Variants of an antibody Fv against a ferredoxin

The target was a ferredoxin from Pseudomonadota: MPRGCKCKGHIMISVTFITNDNKVLQGPENSNLLRISLRGQGGIPFKCGGGLCGTCKCRIEQGQEHVDAVKPKERKHLSDEQIDQGYRMACQTFVNGDVSVSW

The starting Fv, with VH and VL each numbered sequentially: VH: EVQLVQSGAEVKKPGASVKVSCKASGYTITDHIQHWVRQAPGQGLEWIGYIAPHLEYETYARKFQGRVTMTADTSTSTVYMELSSLRSEDTAVYYCARLVSDSRPGDDYWGQGTLVTVSS VL: DVQVTQSPSSLSASVGDRVTITCRSSQSVLYYNGKYWLSWYLHKPGKAPQLLIYEYNRRASGVPDRFSGSGSGTDFTLTISSLQPEDFATYYCQQDSNNLYTFGQGTKVEIK

Structure prediction before any mutation:
């Protein structure tokens, strides 16, 4: 069983890590993006992991409709233009469908 | 004011386990990763690992894989490090720490240290 | 694992001396954002380690100007421009690479 899976059924999402040779990792619905990356060596960098630094900045290239809303903490590191372009803090981003990310 | 307060000194026999606590105040432990570092007598600083409670993620130095477990209790703002199968060379002062990140200001915070003595 | 090696292991110096300590990593510690994830610490017996330098050349809060960091690639230097009585201690470099952390073996700075 994947760690942290508490959903009923077998619904998995896929994340494509474009910057890491398009490596694909899977997790259950509502998975934290950074956690998927850490557990599967996806390659997204981080230092704090709690939204306080800007180290985990990434861009959702495809599947922006599958991520949760931008959090107030993220706006300390992301401009409105960057948000419109699909930039997120991976440590603050939850994924509920297939996405692809770069950084 | 950020403070990290650790549990008191421990004396253990070889083969036992020890669990050291680190109570954090002045910040939210789900916003930061928490490190453990030790120093044996006459030796340098040695990184053991970290826990990220908010990511449900822990990682350990290869030397400690299989013998160390880190946990957190967010309701008491406390993190724990348990080291099993103790040997005499595990005698050391164990520190919990919030090491610097690229967030400002550039500073880190250390607990007072916990002496663990392993003797037969 | 990335290893870091300090030089020298110990040195003797007088108050007012310029002291230089080097740290060499087995692999580059350059991060994706053009920063080197290397720190320097001061440690005295019975006290917790004290951060001096982070991101290879940035002074931590409250650290005097006599401490400076420099370097690139795999070679890094801590410089104390004019040694003070409170600076006799053991110094450690510390790297962060791929979310794993490593301390150097330490450099003991003793009074001559």
């Amino acid at each position: 069983m994947p760690r942290g899976c508490k959903c009923k059924g077998h619904i998995m999402i896929s994340v494509t890590f474009i910057t890491n040779d398009n490596k694909v990792l899977q997790g259950p619905e509502n998975s934290n993006l950074l956690r998927i990356s850490l557990r599967g060596q996806g390659g997204i960098p981080f230092k704090c992991g709690g939204g306080l630094c800007g180290t985990c900045k990434c861009r959702i290239e495809q599947g922006q409709e599958h991520v949760d809303a931008v959090k107030p903490k993220e706006r300390k590191h992301l401009s409105d233009e960057q948000i419109d372009q699909g930039y997120r803090m991976a440590c603050q981003t939850f994924v509920n469908g297939d996405v692809s990310v770069s950084w | 004011e950020v403070q990290l307060v650790q549990s008191g000194a421990e004396v253990k026999k070889p083969g036992a386990s020890v669990k050291v606590s680190c109570k954090a105040s002045g910040y939210t432990i789900t916003d930061h990763i928490q490190h453990w570092v030790r120093q044996a007598p006459g030796q340098g600083l040695e990184w053991i690992g970290y826990i990220a409670p908010h990511l449900e993620y822990e990682t350990y130095a290869r030397k400690f894989q299989g013998r160390v477990t880190m946990t957190a209790d967010t309701s008491t703002s406390t993190v724990y490090m348990e080291l099993s199968s103790l040997r005499s060379e595990d005698t050391a002062v164990y520190y919990c720490a919030r090491l610097v990140s690229d967030s400002r200001p550039g500073d880190d915070y250390w607990g007072q240290g916990t002496l663990v003595t392993v003797s037969s | 694992d990335v290893q870091v090696t300090q030089s020298p292991s110990s040195l003797s110096a007088s108050v007012g001396d310029r002291v230089t300590i080097t740290c060499r990593s087995s692999q580059s510690v350059l991060y994706y954002n053009g920063k080197y994830w290397l720190s320097w610490y001061l440690h005295k017996p019975g006290k917790a380690p004290q951060l001096l330098i982070y991101e290879y050349n940035r002074r931590a809060s409250g650290v005097p100007d006599r401490f400076s960091g420099s370097g690139s690639g795999t070679d890094f230097t801590l410089t104390i421009s004019s040694l003070q009585p409170e600076d006799f201690a053991t110094y450690y470099c510390q790297q962060d690479s791929n979310n794993l952390y490593t301390f150097g073996q330490g450099t003991k700075v003793e009074i001559k």

All structures and binding outcomes described here were computed, not measured.

1. VH Y57T replaced a CDR-H2 tyrosine that lay against target L38 and R39. The mutation appeared to impair predicted binding, and the starting design remained the incumbent. Threonine still reached L38 but no longer packed against R39, although the backbone of VH E56 gained a hydrogen bond to that arginine. The short side chain probably covered this helical patch less well than the ring.

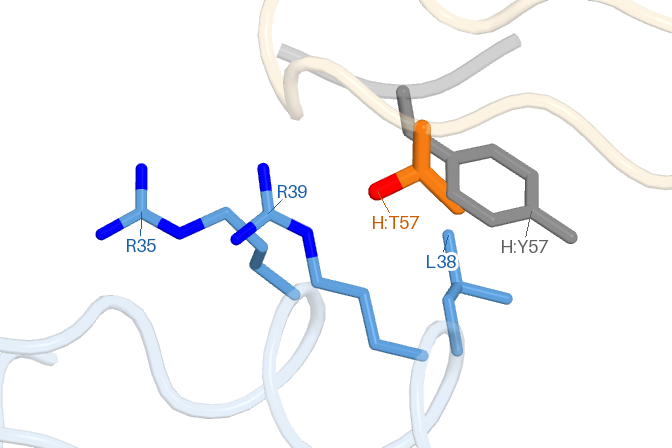
VH Y57T beside target R35, L38 and R39, with the old side chain in gray, the new one in orange and target residues in blue. Dashes in these pictures mark polar contacts in a single prediction; the text counts only contacts that most of the models share.

2. VH D31Y+H32W changed neighboring CDR-H1 residues that both touched target L52, the aspartate also forming a salt bridge with target K73. Set against the incumbent, the variant was far inferior in predicted binding. It could not be placed on the target with confidence. Lost charge pairing and added bulk were both plausible causes, but neither mutation could be singled out.

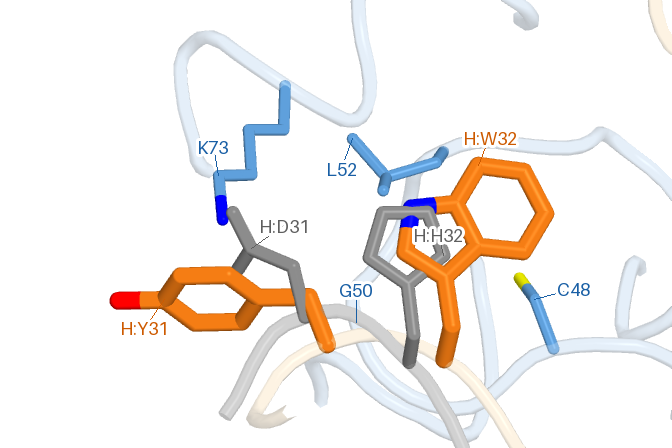
VH D31Y+H32W, shown with target C48, G50, L52 and K73.

3. VH Y50I removed a CDR-H2 ring that rested on target F46. Predicted binding held, and the incumbent was retained. Isoleucine made no lasting contact, but VH L55 and Y57 now met F46, and VH E56 formed a salt bridge with target R39. These gains may have offset both the missing ring and a lost contact between VH D102 and target C53.

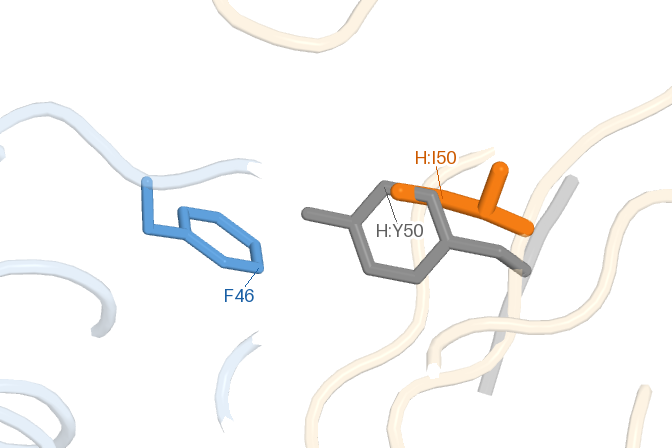
VH Y50I, shown with target F46.

4. VH D31N+Y57I altered the aspartate paired with target K73 and the tyrosine covering target L38 and R39. Together the mutations appeared to weaken modelled binding. Asparagine stayed against target L52 without the salt bridge, while isoleucine touched target R35, L38 and R39. Since the helix remained covered, the missing charge was a reasonable explanation, though loss of the ring may also have mattered.

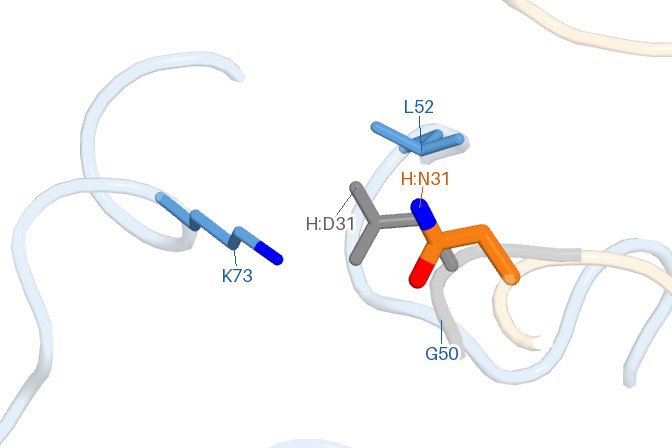
VH D31N with target G50, L52 and K73.

5. VH I33Q+S101L exchanged a CDR-H1 isoleucine lying on target F46 and a CDR-H3 serine touching target K47. Compared with the incumbent, the variant was predicted to bind less well. Glutamine traded the F46 contact for a hydrogen bond to the K47 backbone, and leucine met target C48. VH L55 lost its backbone hydrogen bond to target R35, and VH D102 left target C53. Either change in polarity could have been responsible.

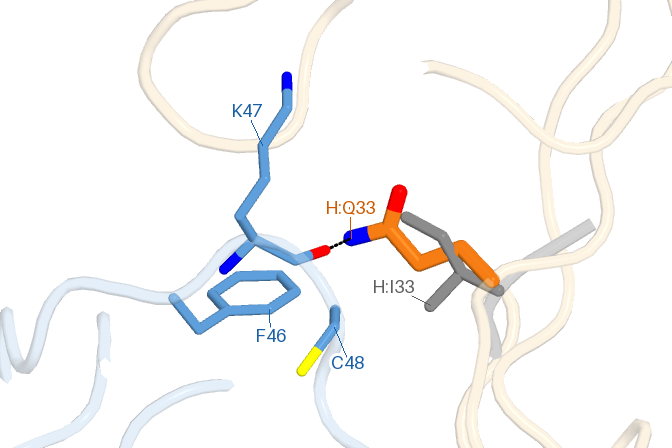
VH I33Q with target F46, K47 and C48.

6. VH V100W enlarged a CDR-H3 residue that only grazed target K47. Computed binding stayed about level, and the mutation was not carried forward. Tryptophan packed against K47, and VH S103 reached target L52. The added contact evidently brought little net benefit.

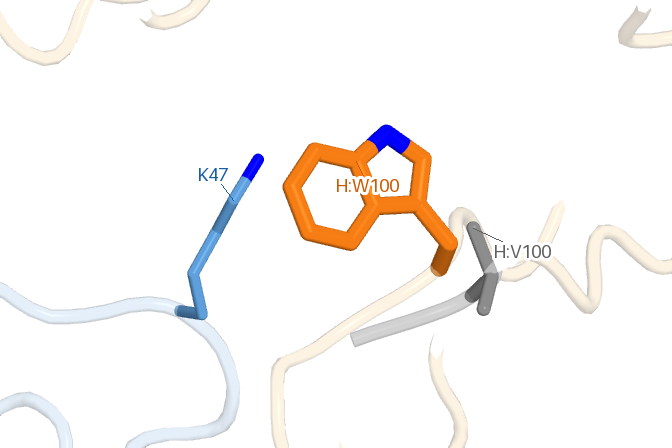
VH V100W beside target K47.

7. VH H54I+L55Y changed adjacent CDR-H2 residues. The histidine had hydrogen-bonded to the backbone of target C48 and G49, while the leucine touched target L34 and bonded through its backbone to target R35. The pair appeared to impair predicted binding severely. Isoleucine scarcely reached G49, whereas tyrosine spread across target L34, R35, L38, F46 and G49. VH D31 lost its hold on target L52 and K73, suggesting that the new packing came at the expense of established interactions.

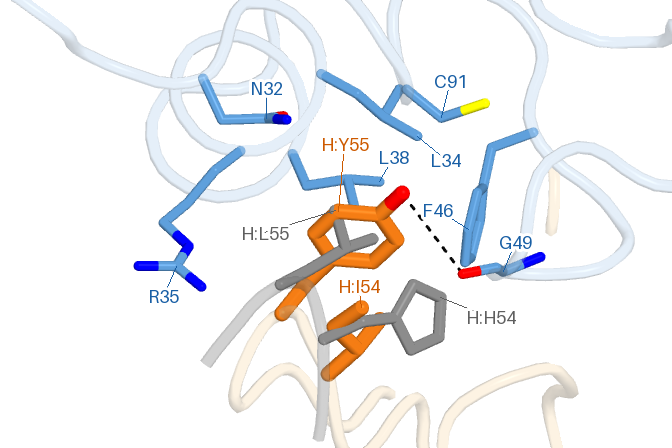
VH H54I+L55Y with target L34, R35, L38, F46 and G49.

8. VH S101D put an acidic side chain in place of the serine touching target K47. Set against the incumbent, the variant was superior in predicted binding and took its place. Aspartate kept the K47 contact and added target C48, while VH S103 settled against target L52. Negative charge near the lysine may have helped along with the packing, although no salt bridge was seen between them.

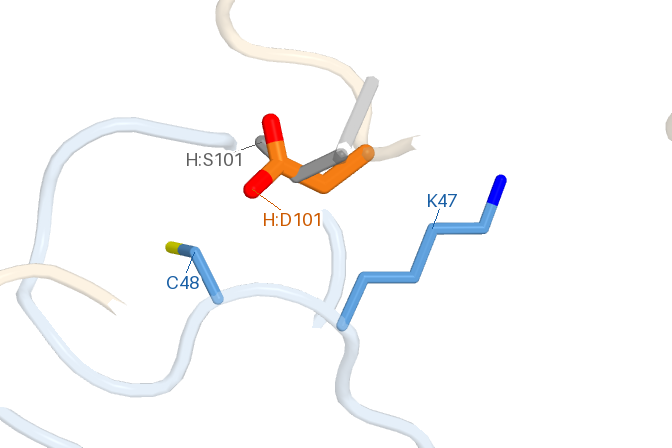
VH S101D beside target K47 and C48.

9. VH D31F, made on the incumbent now carrying VH D101, replaced the aspartate that touched target L52 and paired with target K73. Predicted binding worsened sharply. Phenylalanine lay against target G50 instead, the Fv shifted on the target, and the salt bridge from VH E56 to target R35 disappeared. This single mutation supported the inference that the site suited a small acidic residue, consistent with the earlier paired changes there.

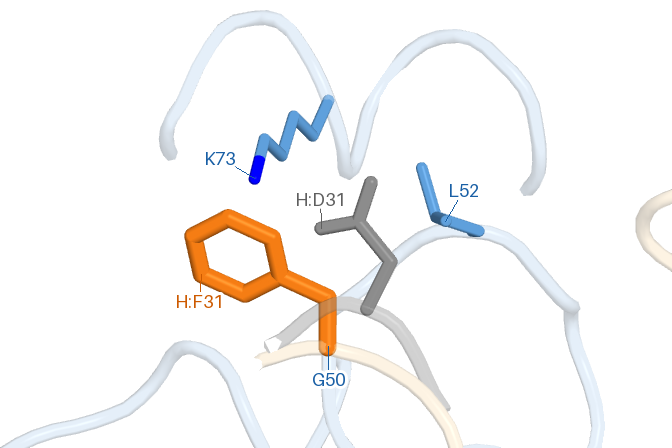
VH D31F with target G50, L52 and K73.

10. VH Y57R substituted arginine for the tyrosine spanning target L38 and R39. The mutation appeared to reduce modelled binding greatly. Arginine retained only L38. VH L55 gained packing on target L38 and F46 but lost its backbone bond to target R35, and VH D102 lost a hydrogen bond to target T55. A positive charge was probably unwelcome beside the target's arginines, compounding the loss of the ring.

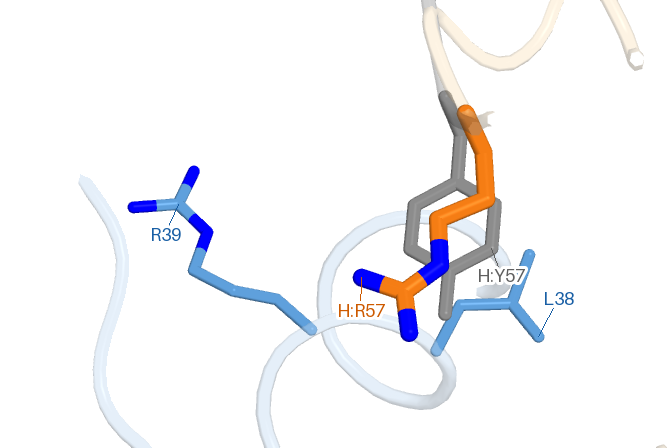
VH Y57R beside target L38 and R39.

11. VH L55N introduced a polar amide where leucine had packed against target L34 and made a backbone hydrogen bond to target R35. In comparison with the incumbent, its predicted binding was far inferior. No reliable arrangement of the complex emerged, so contacts could not explain the result. Because the side chains are similar in size, the loss of hydrophobic character was the likely cause.

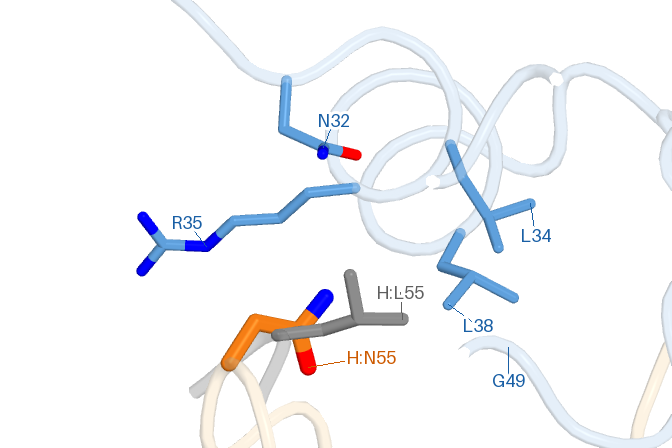
VH L55N, superimposed on the incumbent's pose, with target N32, L34, R35, L38 and G49.

12. VL L30R changed a CDR-L1 leucine that had no persistent contact with the target. Predicted binding improved, and the variant became the incumbent. Arginine hydrogen-bonded to the backbone of target G43 and lay along target P45, although VH E56 lost its salt bridge to target R35. The longer side chain, tipped with hydrogen-bond donors, apparently engaged a stretch of loop that leucine could not.

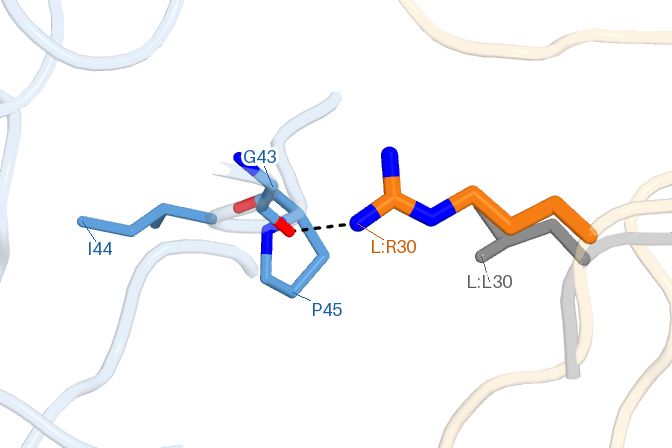
VL L30R with target G43, I44 and P45.

13. VH Y50T+H54L replaced the tyrosine on target F46 and the histidine that, in this incumbent, bonded to the backbone of target G49 and G50. The combination appeared to damage computed binding badly. Threonine made no stable contact, and leucine touched G50 without hydrogen bonding. VL R30 also lost target G43 and P45. An aliphatic residue at VH 54 had again accompanied a large decline, but again with another mutation present.

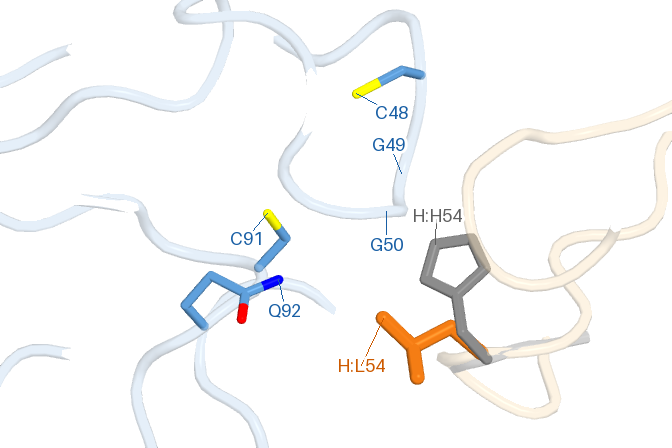
VH H54L with target C48, G49, G50, C91 and Q92.

14. VH H54Y+D102Y changed the same histidine together with a CDR-H3 aspartate that touched target C53 and hydrogen-bonded to target T55. Set against the incumbent, the variant showed superior predicted binding, and both mutations were carried forward. VH Y54 packed against target Q92 and VH Y102 against target K47. VH L55 reached target C91, VH I33 gained a backbone-to-backbone bond with target C48, and VL D96 replaced VL E55 as the salt-bridge partner of K47. Wider coverage around C91 and Q92 may have helped, though the mutations' contributions were not separated.

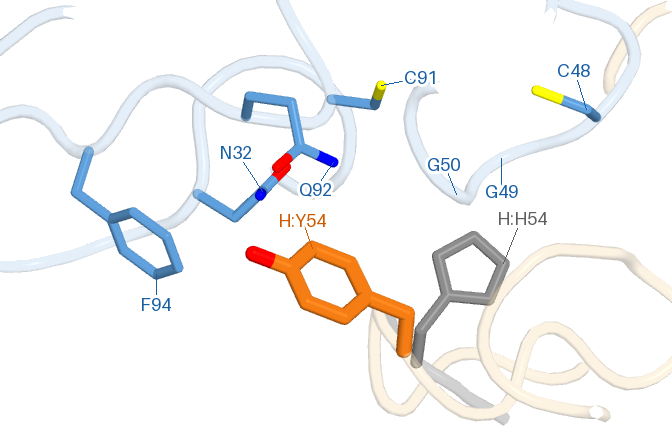
VH H54Y with target G49, G50, C91, Q92 and F94.

15. VH I33P+Y102D replaced the isoleucine contacting target F46 and C48 and restored aspartate where tyrosine lay on target K47. Modelled binding held, and the incumbent stayed. Proline, which has no backbone NH, lost the hydrogen bond to C48 but packed against F46, K47 and C48. The aspartate only brushed target C53 and T55. The result hinted that VH Y102 was dispensable, although proline might have compensated for its removal.

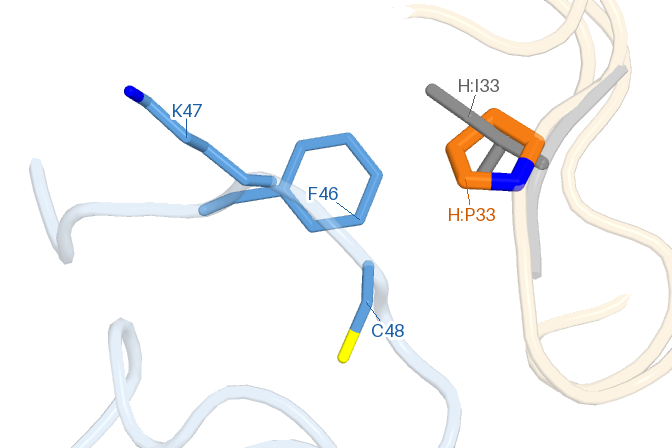
VH I33P with target F46, K47 and C48.

16. VH L55Y+VL W37F altered the leucine against target L34 and C91 and a CDR-L1 tryptophan spanning target P45, F46, K47 and T55. The pair appeared to impair predicted binding greatly. Phenylalanine kept only K47 and T55. Tyrosine again spread over the target helix and F46, and again the salt bridge from VH D31 to target K73 was lost. That recurrence suggested crowding at VH 55, but the smaller VL ring could also have contributed.

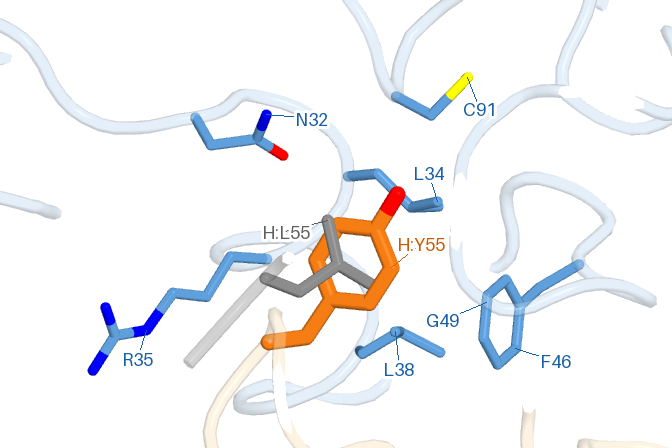
VH L55Y with target L34, R35, L38, F46, G49 and C91.

17. VH Y54K exchanged the tyrosine resting on target Q92 for lysine. Judged against the incumbent, the variant was inferior in predicted binding and was set aside. Lysine hydrogen-bonded to Q92 but brought its positive charge close to target K73. Repulsion and the loss of ring packing probably outweighed the new bond.

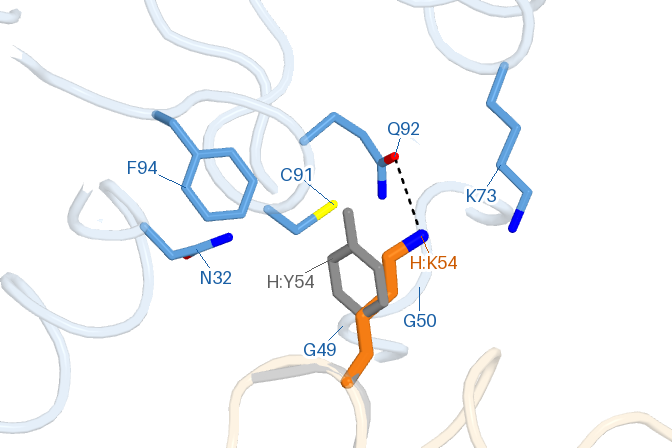
VH Y54K with target K73, C91, Q92 and F94.

The best design overall was variant 14, which carried VH H54Y+S101D+D102Y and VL L30R. It was predicted to bind far better than the starting Fv, and its interface was modelled with confidence.

Its sequence was: VH: EVQLVQSGAEVKKPGASVKVSCKASGYTITDHIQHWVRQAPGQGLEWIGYIAPYLEYETYARKFQGRVTMTADTSTSTVYMELSSLRSEDTAVYYCARLVDYSRPGDDYWGQGTLVTVSS VL: DVQVTQSPSSLSASVGDRVTITCRSSQSVRYYNGKYWLSWYLHKPGKAPQLLIYEYNRRASGVPDRFSGSGSGTDFTLTISSLQPEDFATYYCQQDSNNLYTFGQGTKVEIK

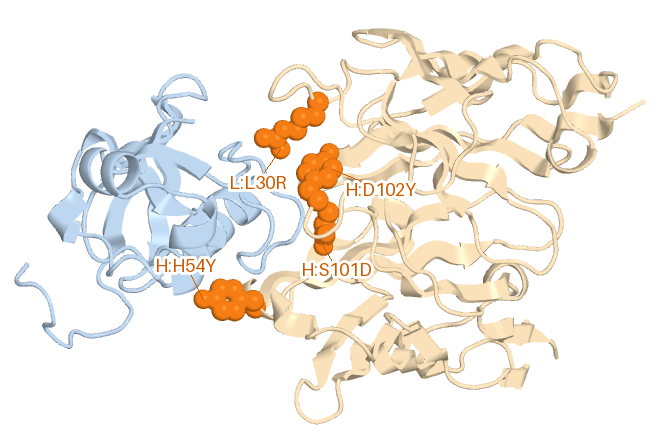
The final complex, with the target in pale blue, the Fv in pale orange and side chains that differ from the start as orange spheres.

The predictions favored a binder that engaged the target loop from G43 to T55 while covering the helix bearing L34, L38 and R39. On the helix, they preferred a moderately sized hydrophobic residue, leucine, at VH 55 and a tyrosine ring at VH 57. Nearby, tyrosine at VH 54 reached target Q92, and aspartate at VH 31 paired with target K73. Along the loop, they favored aspartate at VH 101 beside target K47 and arginine at VL 30, long enough to bond to the target G43 backbone. The best design also kept the broad ring of VL W37 across this loop and the acidic VL D96 against K47. VH 50 and VH 100 each tolerated the substitution tried alone, and the need for tyrosine at VH 102 remained uncertain.

The predictions disfavored positive charge at VH 54 or VH 57, both close to basic target residues, as well as a short side chain at VH 57, a polar amide at VH 55 and an aromatic ring at VH 31. Tyrosine at VH 55, aliphatic residues at VH 54 and a smaller ring at VL 37 also looked unfavorable, though only in combination with other mutations. Extra contact alone did not ensure better predicted binding, particularly when it displaced existing polar interactions.